Q: What is the target, and where is its site?

A: It is a VapC45 PIN-like domain-containing protein from Streptomyces. The site spans strands, loops and helices, with lysines and arginines near an exposed isoleucine. All structures and outcomes here are computed from models of the interface, not measured.

Q: The target's sequence is: MRGLPPLRLFLDRSTNGDDFVKGVKRLCPDTVSIGERYGVRAAENVGDETWLAETAAEGRICVGADKKILSSSRPTEIAAVLKHRARYLVYANNNLRTVDQLRIFNGLLPDIRELTGTPGPWAYTMSQHGLILTTREELEQRLIRAAERMGMRPQG

The 92-residue minibinder starts as: QQFLSMRELIRLLRSLGGLSIPGIIIKAAYLYFRQENAKKGASEKEAEAALKVAEEVAQQVKEDYSDDEADEDDLELALQFVMRVVEERQRQ

Predicted complex (target, then binder):
């Protein structure tokens, strides 16, 4: 098999816990957490534009546990994902224990490695049941629905 | 016959009121798979067996979506997971 790019990860604020970061690094050594990148205190406040732009430039796939980052309730975040062509893995369940997060990640790892050759923007939702793709088109539709919810009708 | 998309089913169930987020997932899965069986012309026994599997899978998937903040995007995603697992069980 021709070599796919190696898996390189960025762990966002919702996946920055010590045990999770350590566990992911055992599975994927080229992993950087937001706390490592910016320092623990600064990581709480660094803007999405900053870390999304930098991780995309480095060819990293982002990992998070707050599924709302891809929700039409958070249009600024979706817009940033689209703008920077980010590639995102988000857990379906916001309330997993670290051991369950790692078990799910490990079980999906062969599928995740196949994604390294697929350019963004995209998002996949991770669960014990597999991976579900959210396409660029669906992310764009979520922005339209967010505008409609705020009383701003899209004009085409 | 009129068939509704996953999103249309979710919107319908939310408009009725009185259902929790997990309740919407269970009901939407049931109705969605009932529609799929009708499209296929499944026999009564085949349809009943498929609906039982869909309900069992929906019981597992709903655990990921129990909070009050689930929106239509989250609920559609939940149904996509139900569909994925049901299809996988049918292949095996």
């Amino acid at each position: 098999m021709r070599g796919l790019p190696p898996l390189r990860l960025f762990l966002d604020r919702s996946t920055n816990g010590d045990d999770f970061v350590k566990g992911v690094k055992r599975l994927c050594p080229d992993t950087v957490s937001i706390g490592e990148r910016y320092g623990v205190r600064a990581a709480e406040n660094v803007g999405d534009e900053t870390w999304l732009a930098e991780t995309a430039a480095e060819g990293r796939i982002c990992v998070g546990a707050d599924k709302k980052i891809l929700s039409s309730s958070r249009p600024t975040e979706i817009a940033a994902v689209l703008k920077h062509r980010a590639r995102y893995l988000v857990y379906a369940n916001n309330n997993l224990r670290t051991v369950d997060q790692l078990r799910i990640f490990n079980g999906l790892l062969p599928d995740i490695r196949e994604l390294t050759g697929t350019p963004g923007p995209w998002a996949y939702t991770m669960s014990q049941h597999g991976l579900i793709l959210t396409t660029r088109e669906e992310l764009e539709q979520r922005l339209i629905r967010a505008a409609e919810r705020m009383g701003m009708r899209p004009q085409g | 016959q009129q068939f509704l998309s996953m999103r249309e089913l979710i919107r319908l169930l939310r408009s009725l009121g009185g259902l929790s987020i997990p309740g919407i997932i269970i009901k939407a899965a049931y109705l969605y798979f009932r529609q799929e069986n009708a499209k296929k012309g499944a026999s009564e026994k085949e349809a009943e067996a498929a609906l039982k599997v869909a309900e069992e899978v929906a019981q597992q998937v709903k655990e990921d979506y129990s909070d009050d903040e689930a929106d239509e995007d989250d609920l559609e995603l939940a149904l996509q997971f139900v569909m994925r697992v049901v299809e996988e069980r049918q292949r095996q």

Each variant modifies the template, the best design so far. What do the binder replacements Gln60Leu and Phe81Val do?

A: Gln60, in helix 3, grazes the target's His129, while Phe81, in helix 4, lies against its Thr125, Ser127, His129, Gly130 and Ile132. The pair is predicted to weaken binding greatly, leaving no reliable pose. Valine probably cannot cover the ring's broad patch, though neither replacement is tested alone.

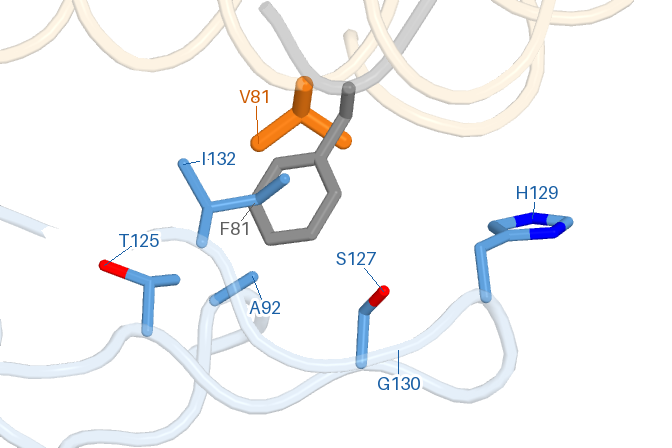
Phe81Val near Thr125, Ser127, His129 and Ile132, with the old side chain gray, the new one orange and target residues blue. Throughout, dashed lines are the polar contacts of just the one model drawn; the text counts only contacts that most of the models share.

Q: What about Val61Ala with Asp73Val?

A: Val61, in helix 3, touches the target's His129. Asp73, in helix 4, hydrogen-bonds to its Ser72 and forms salt bridges with Arg142 and Arg145. Predicted binding weakens sharply, and placement becomes uncertain. Valine can make neither of those polar interactions, a plausible cause.

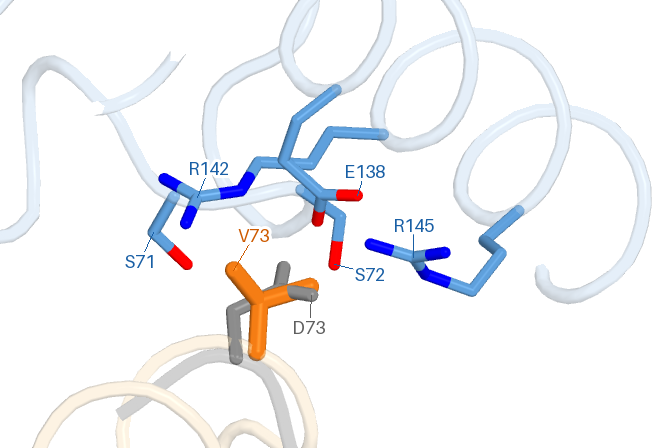
Asp73Val laid onto the earlier pose, near the target's Ser72, Arg142 and Arg145.

Q: And Glu63Ser with Leu77Met?

A: Glu63, in helix 3, brushes the target's Asn93; Leu77, in helix 4, rests on its Ile132. Together they are predicted to weaken binding. Ser63 skims Asn95, Met77 shifts to Thr125, and the binder's Val61 loses His129. The longer methionine may fit less well.

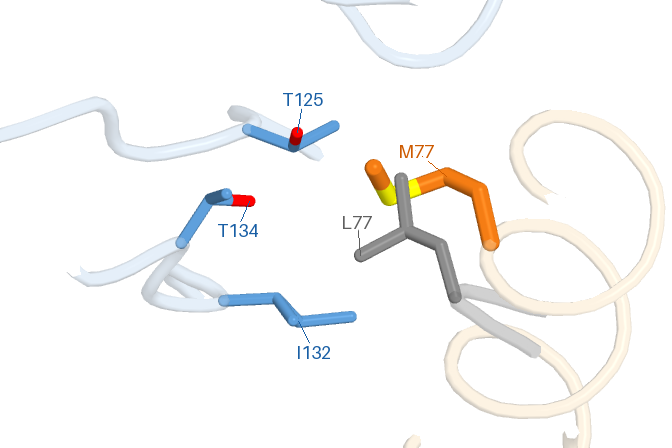
Leu77Met beside the target's Thr125, Ile132 and Thr134.

Q: How do Tyr65Leu and Glu69Thr fare?

A: Both sit in the loop before helix 4, Tyr65 against the target's Lys67 and Glu69 making a backbone hydrogen bond to its Lys68. Weaker binding is predicted. Thr69 keeps that bond, but Leu65 moves to the target's Ala92. Losing the ring or a negative charge near the lysines could be responsible.

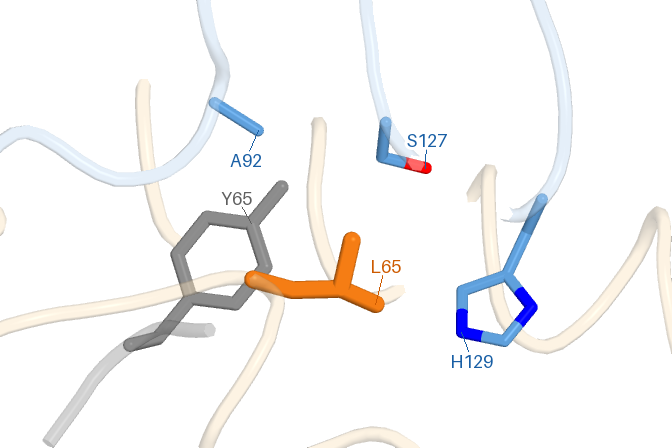
Tyr65Leu near the target's Ala92, Ser127 and His129, with the old binder laid onto the new pose.

Q: What does Glu69Asp do alone?

A: Glu69 has that backbone bond to the target's Lys68. This replacement is predicted to strengthen binding and joins the template. The bond is unchanged, so contacts do not explain the gain; a shorter acid may suit the loop.

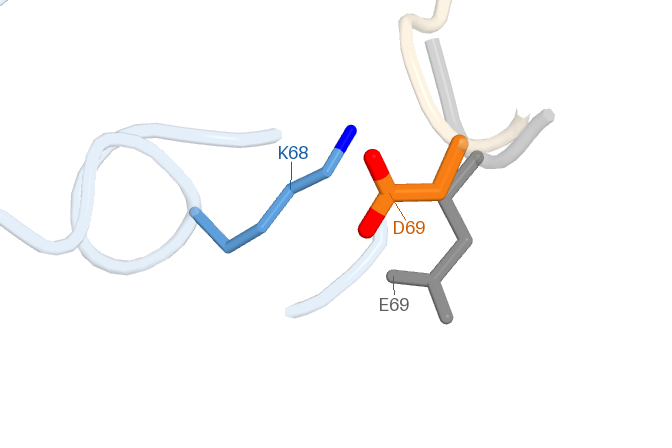
Glu69Asp beside the target's Lys68.

Q: What about Leu77Tyr with Gln80Asn?

A: In this template, Leu77 touches the target's Thr125 and Ile132, and Gln80, also in helix 4, touches Ile132. The prediction is much weaker binding, with no dependable pose. Tyrosine may be too bulky, or asparagine too short.

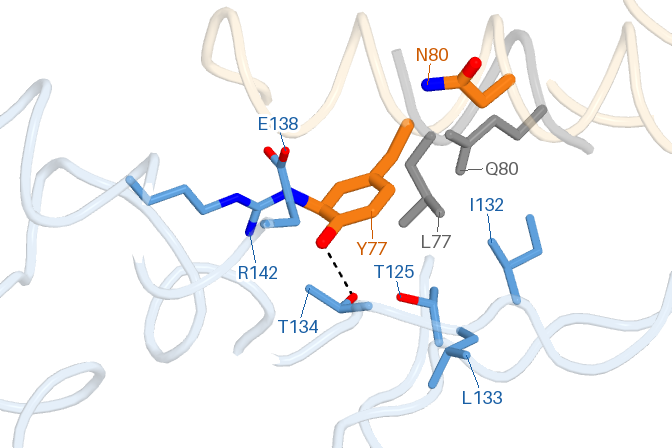
Leu77Tyr and Gln80Asn near the target's Thr125, Ile132 and Thr134.

Q: And Arg11Tyr with Ala70Ser?

A: Arg11, in helix 1, grazes the target's Arg145, and Ala70, in the loop, its Lys68. They are predicted to weaken binding considerably. Neither new residue holds a contact, the binder's Arg7 loses its salt bridge to Glu138, and Val61 leaves His129. That suggests a shifted binder, despite new hydrogen bonds from its Asp64.

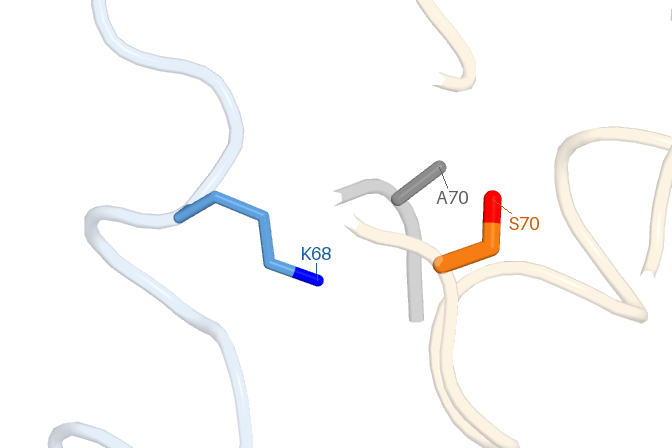
Ala70Ser near the target's Lys68.

Q: What happens with Ala28Gly and Met83Leu?

A: Neither Ala28, in helix 2, nor Met83, in helix 4, steadily touches the target. The pair is predicted to strengthen binding, and both are carried forward. The new residues make no steady contact either, though the binder's Arg7 now lies against the target's Arg145. Any effect is presumably indirect.

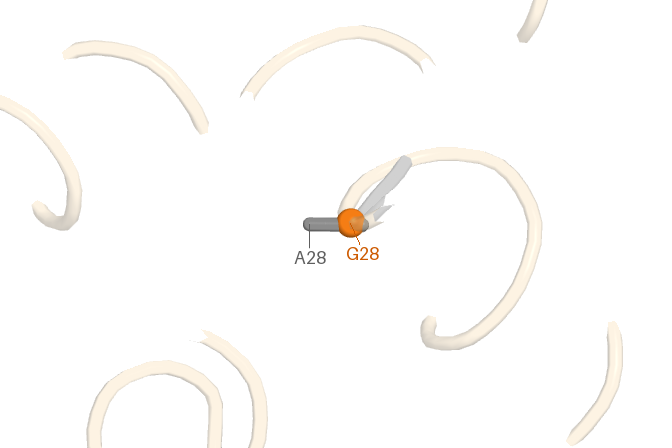
Ala28Gly, with no target residue close enough to draw.

Q: What about Asp64Tyr with Asp73Trp?

A: Asp64, in helix 3, touches the target's Asn93, and Asp73 engages its Ser72, Arg142 and Arg145. Modelled binding weakens severely, without a credible pose. Tryptophan adds bulk and removes the charge that probably anchors this spot.

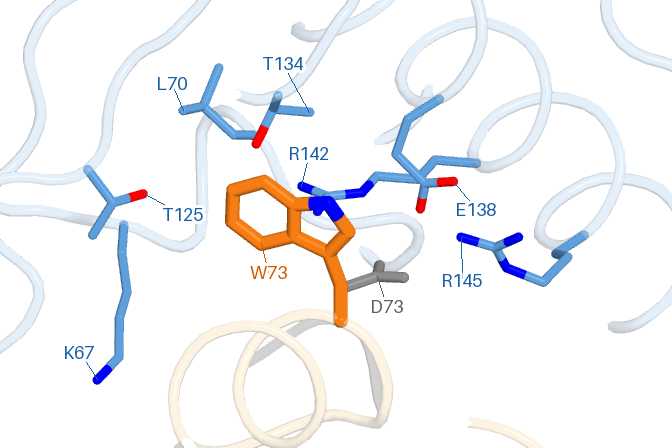
Asp73Trp laid onto the earlier pose, near the target's Glu138, Arg142 and Arg145.

Q: And Asp71Ile with Gln80Glu?

A: Asp71, in the loop, pairs with the target's Lys68 and hydrogen-bonds to its Ser71; Gln80 touches its Ile132. These are predicted to weaken binding greatly, and the pose is unresolved. Isoleucine cannot keep those polar bonds, though glutamate may contribute too.

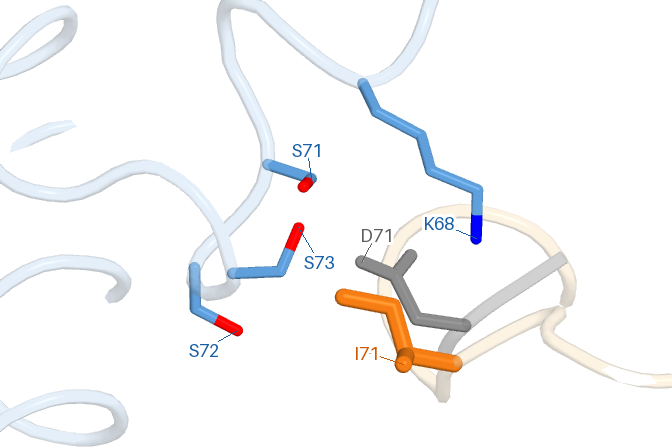
Asp71Ile near the target's Lys68, Ser71 and Ser72.

Q: How does Gln80Lys fare?

A: Gln80 leans on the target's Ile132. Predicted binding is essentially unchanged, so the template stays. Lysine keeps the contact, probably through its hydrocarbon stem.

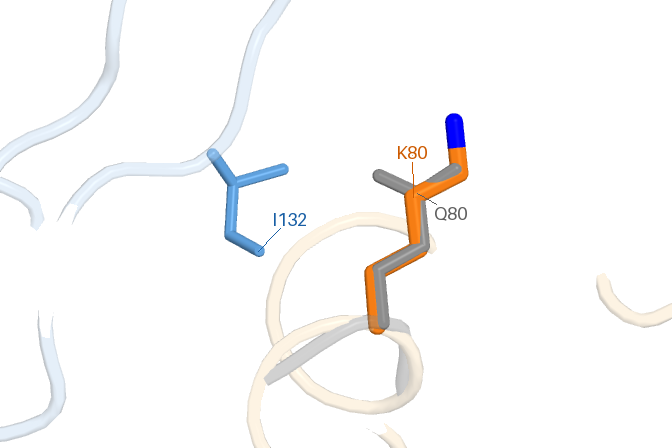
Gln80Lys beside the target's Ile132.

Q: And Asp68Leu?

A: This loop aspartate has no lasting target contact. Replacing it is predicted to weaken binding. Leucine makes none either, so contacts give no explanation; the acid might shape the loop or attract the target's lysines from a distance.

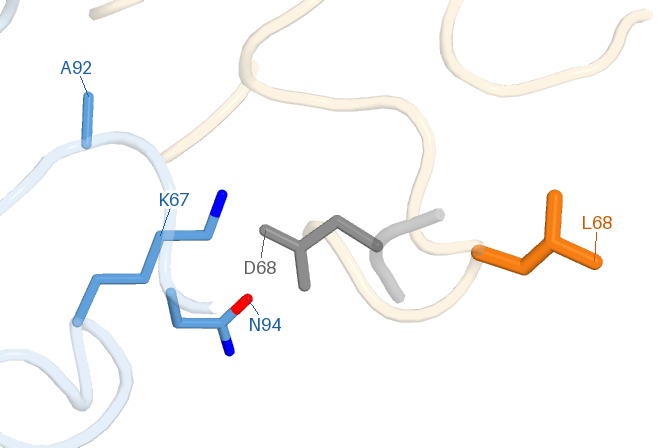
Asp68Leu near the target's Lys67, Ala92 and Asn94.

Q: What about Tyr65Ile with Asp71Phe?

A: Tyr65 now only skims the target's Lys67 and Ala92, while Asp71 bonds with its Lys68 and Ser71. Binding is expected to weaken sharply, with no trustworthy pose. Again, a hydrophobic residue at 71 probably suits these polar partners poorly.

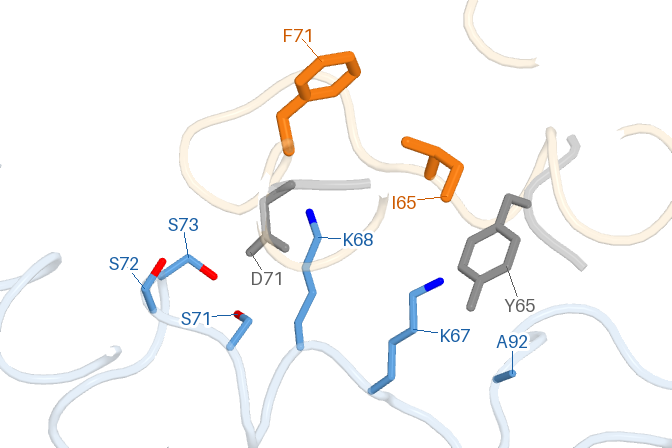
Tyr65Ile and Asp71Phe near the target's Lys67, Lys68, Ser71 and Ala92.

Q: And Ala70Thr with Leu77Val?

A: Ala70 brushes the target's Lys68, and Leu77 rests on its Ile132. The pair is predicted to strengthen binding greatly and enters the template. Thr70 grazes Lys67, and Val77 touches both Thr125 and Ile132. The binder's Asp69 gains a salt bridge to Lys67 and Phe81 reaches Leu131, though Arg84 loses its hydrogen bond there. Compact valine may allow closer seating, but its share cannot be separated from threonine's.

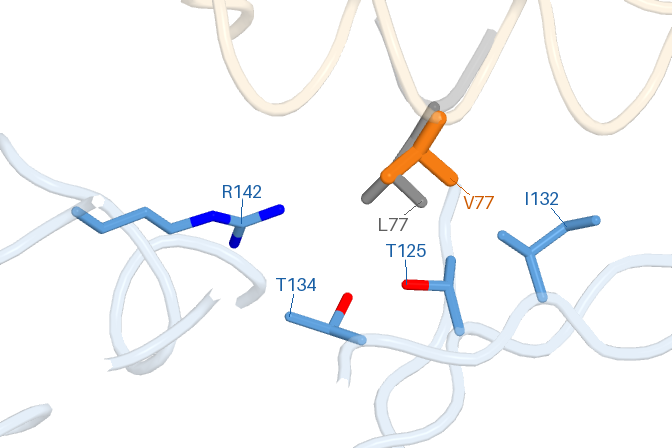
Leu77Val beside the target's Thr125, Ile132 and Thr134.

Q: What do Val61Ile and Val85Phe do?

A: Both valines, from helices 3 and 4, touch the target's His129. Enlarging them is predicted to weaken binding. Ile61 keeps its contact, but Phe85 makes only a glancing one, suggesting limited room.

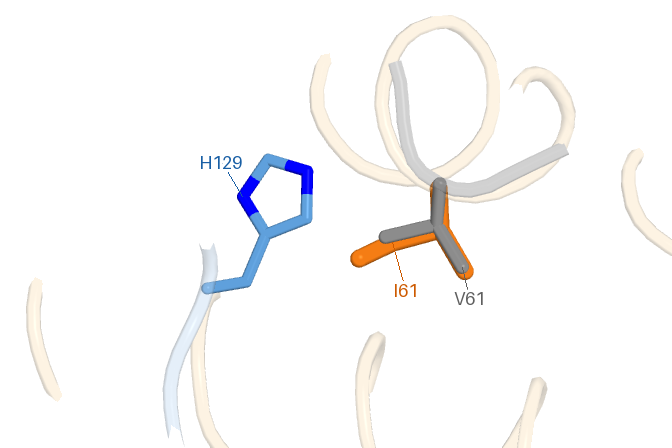
Val61Ile beside the target's His129.

Q: What about Asp71Glu with Asp73Leu?

A: Asp71 hydrogen-bonds to the target's Ser71, and Asp73 holds its Ser72, Arg142 and Arg145. Far weaker binding is predicted, with the placement in doubt. Losing the acid at 73 is the likelier cause, although glutamate may be too long at 71.

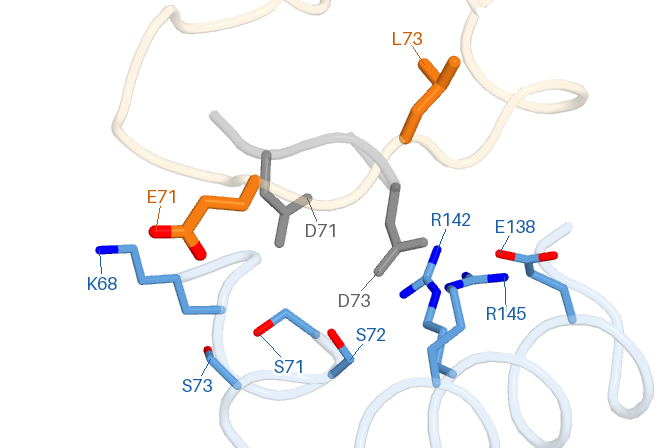
Asp71Glu and Asp73Leu near the target's Ser71, Ser72, Arg142 and Arg145.

Q: And Glu63Arg with Asp64Asn?

A: Glu63 grazes the target's Asn93, and Asp64 hydrogen-bonds to it. Predicted binding holds about level, and neither is adopted. Arg63 still grazes Asn93, while Asn64 keeps the bond and adds one to the target's Gln128. Negative charge seems dispensable here.

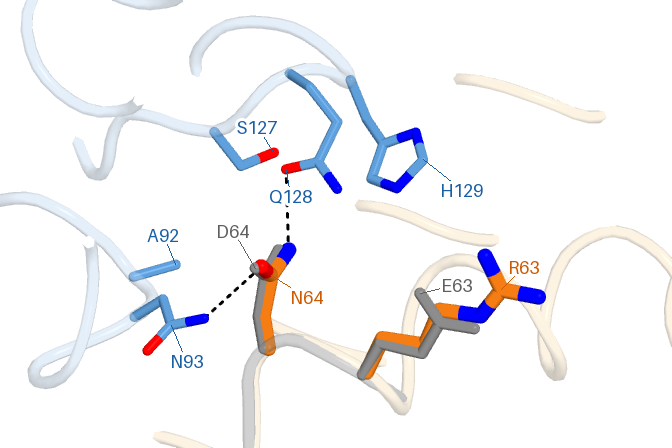
Glu63Arg and Asp64Asn near the target's Asn93, Gln128 and His129.

Q: Which design is best overall?

A: The one carrying Ala28Gly, Glu69Asp, Ala70Thr, Leu77Val and Met83Leu. It is predicted to bind far more strongly than the start, with a confidently modelled interface.

Its sequence is: QQFLSMRELIRLLRSLGGLSIPGIIIKGAYLYFRQENAKKGASEKEAEAALKVAEEVAQQVKEDYSDDDTDEDDLEVALQFVLRVVEERQRQ

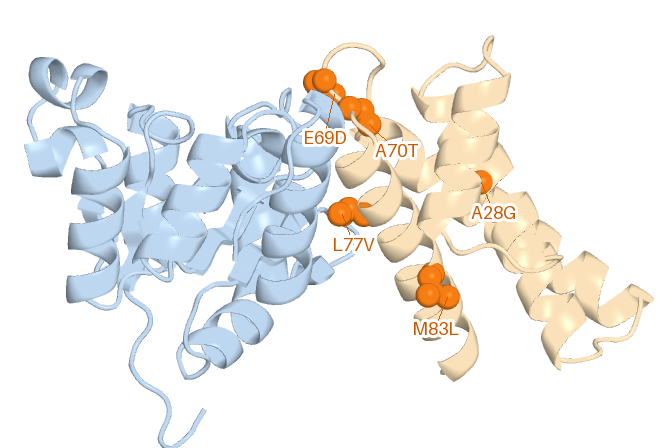
The final complex, target pale blue and binder pale orange, with side chains that differ from the start as orange spheres.

Q: What does this target want from a binder?

A: The predictions favor an acidic loop leading into a closely fitted helix, though paired replacements leave most individual roles inferred. On the polar side, they favor the binder's Asp73 facing the target's Ser72, Arg142 and Arg145, Asp71 facing Ser71, and Asp69 facing Lys67, with Tyr65, Asp68 and Thr70 alongside.

Over the target's Thr125 and Ile132, they favor Phe81's broad ring and a compact Val77, with valines at 61 and 85 against His129. Position 80 accepts glutamine or lysine, and 63 and 64 tolerate some polar substitution. They disfavor hydrophobic replacements of the acids at 68, 71 and 73, shrinking Phe81, and extra bulk at 77 or around the target's His129.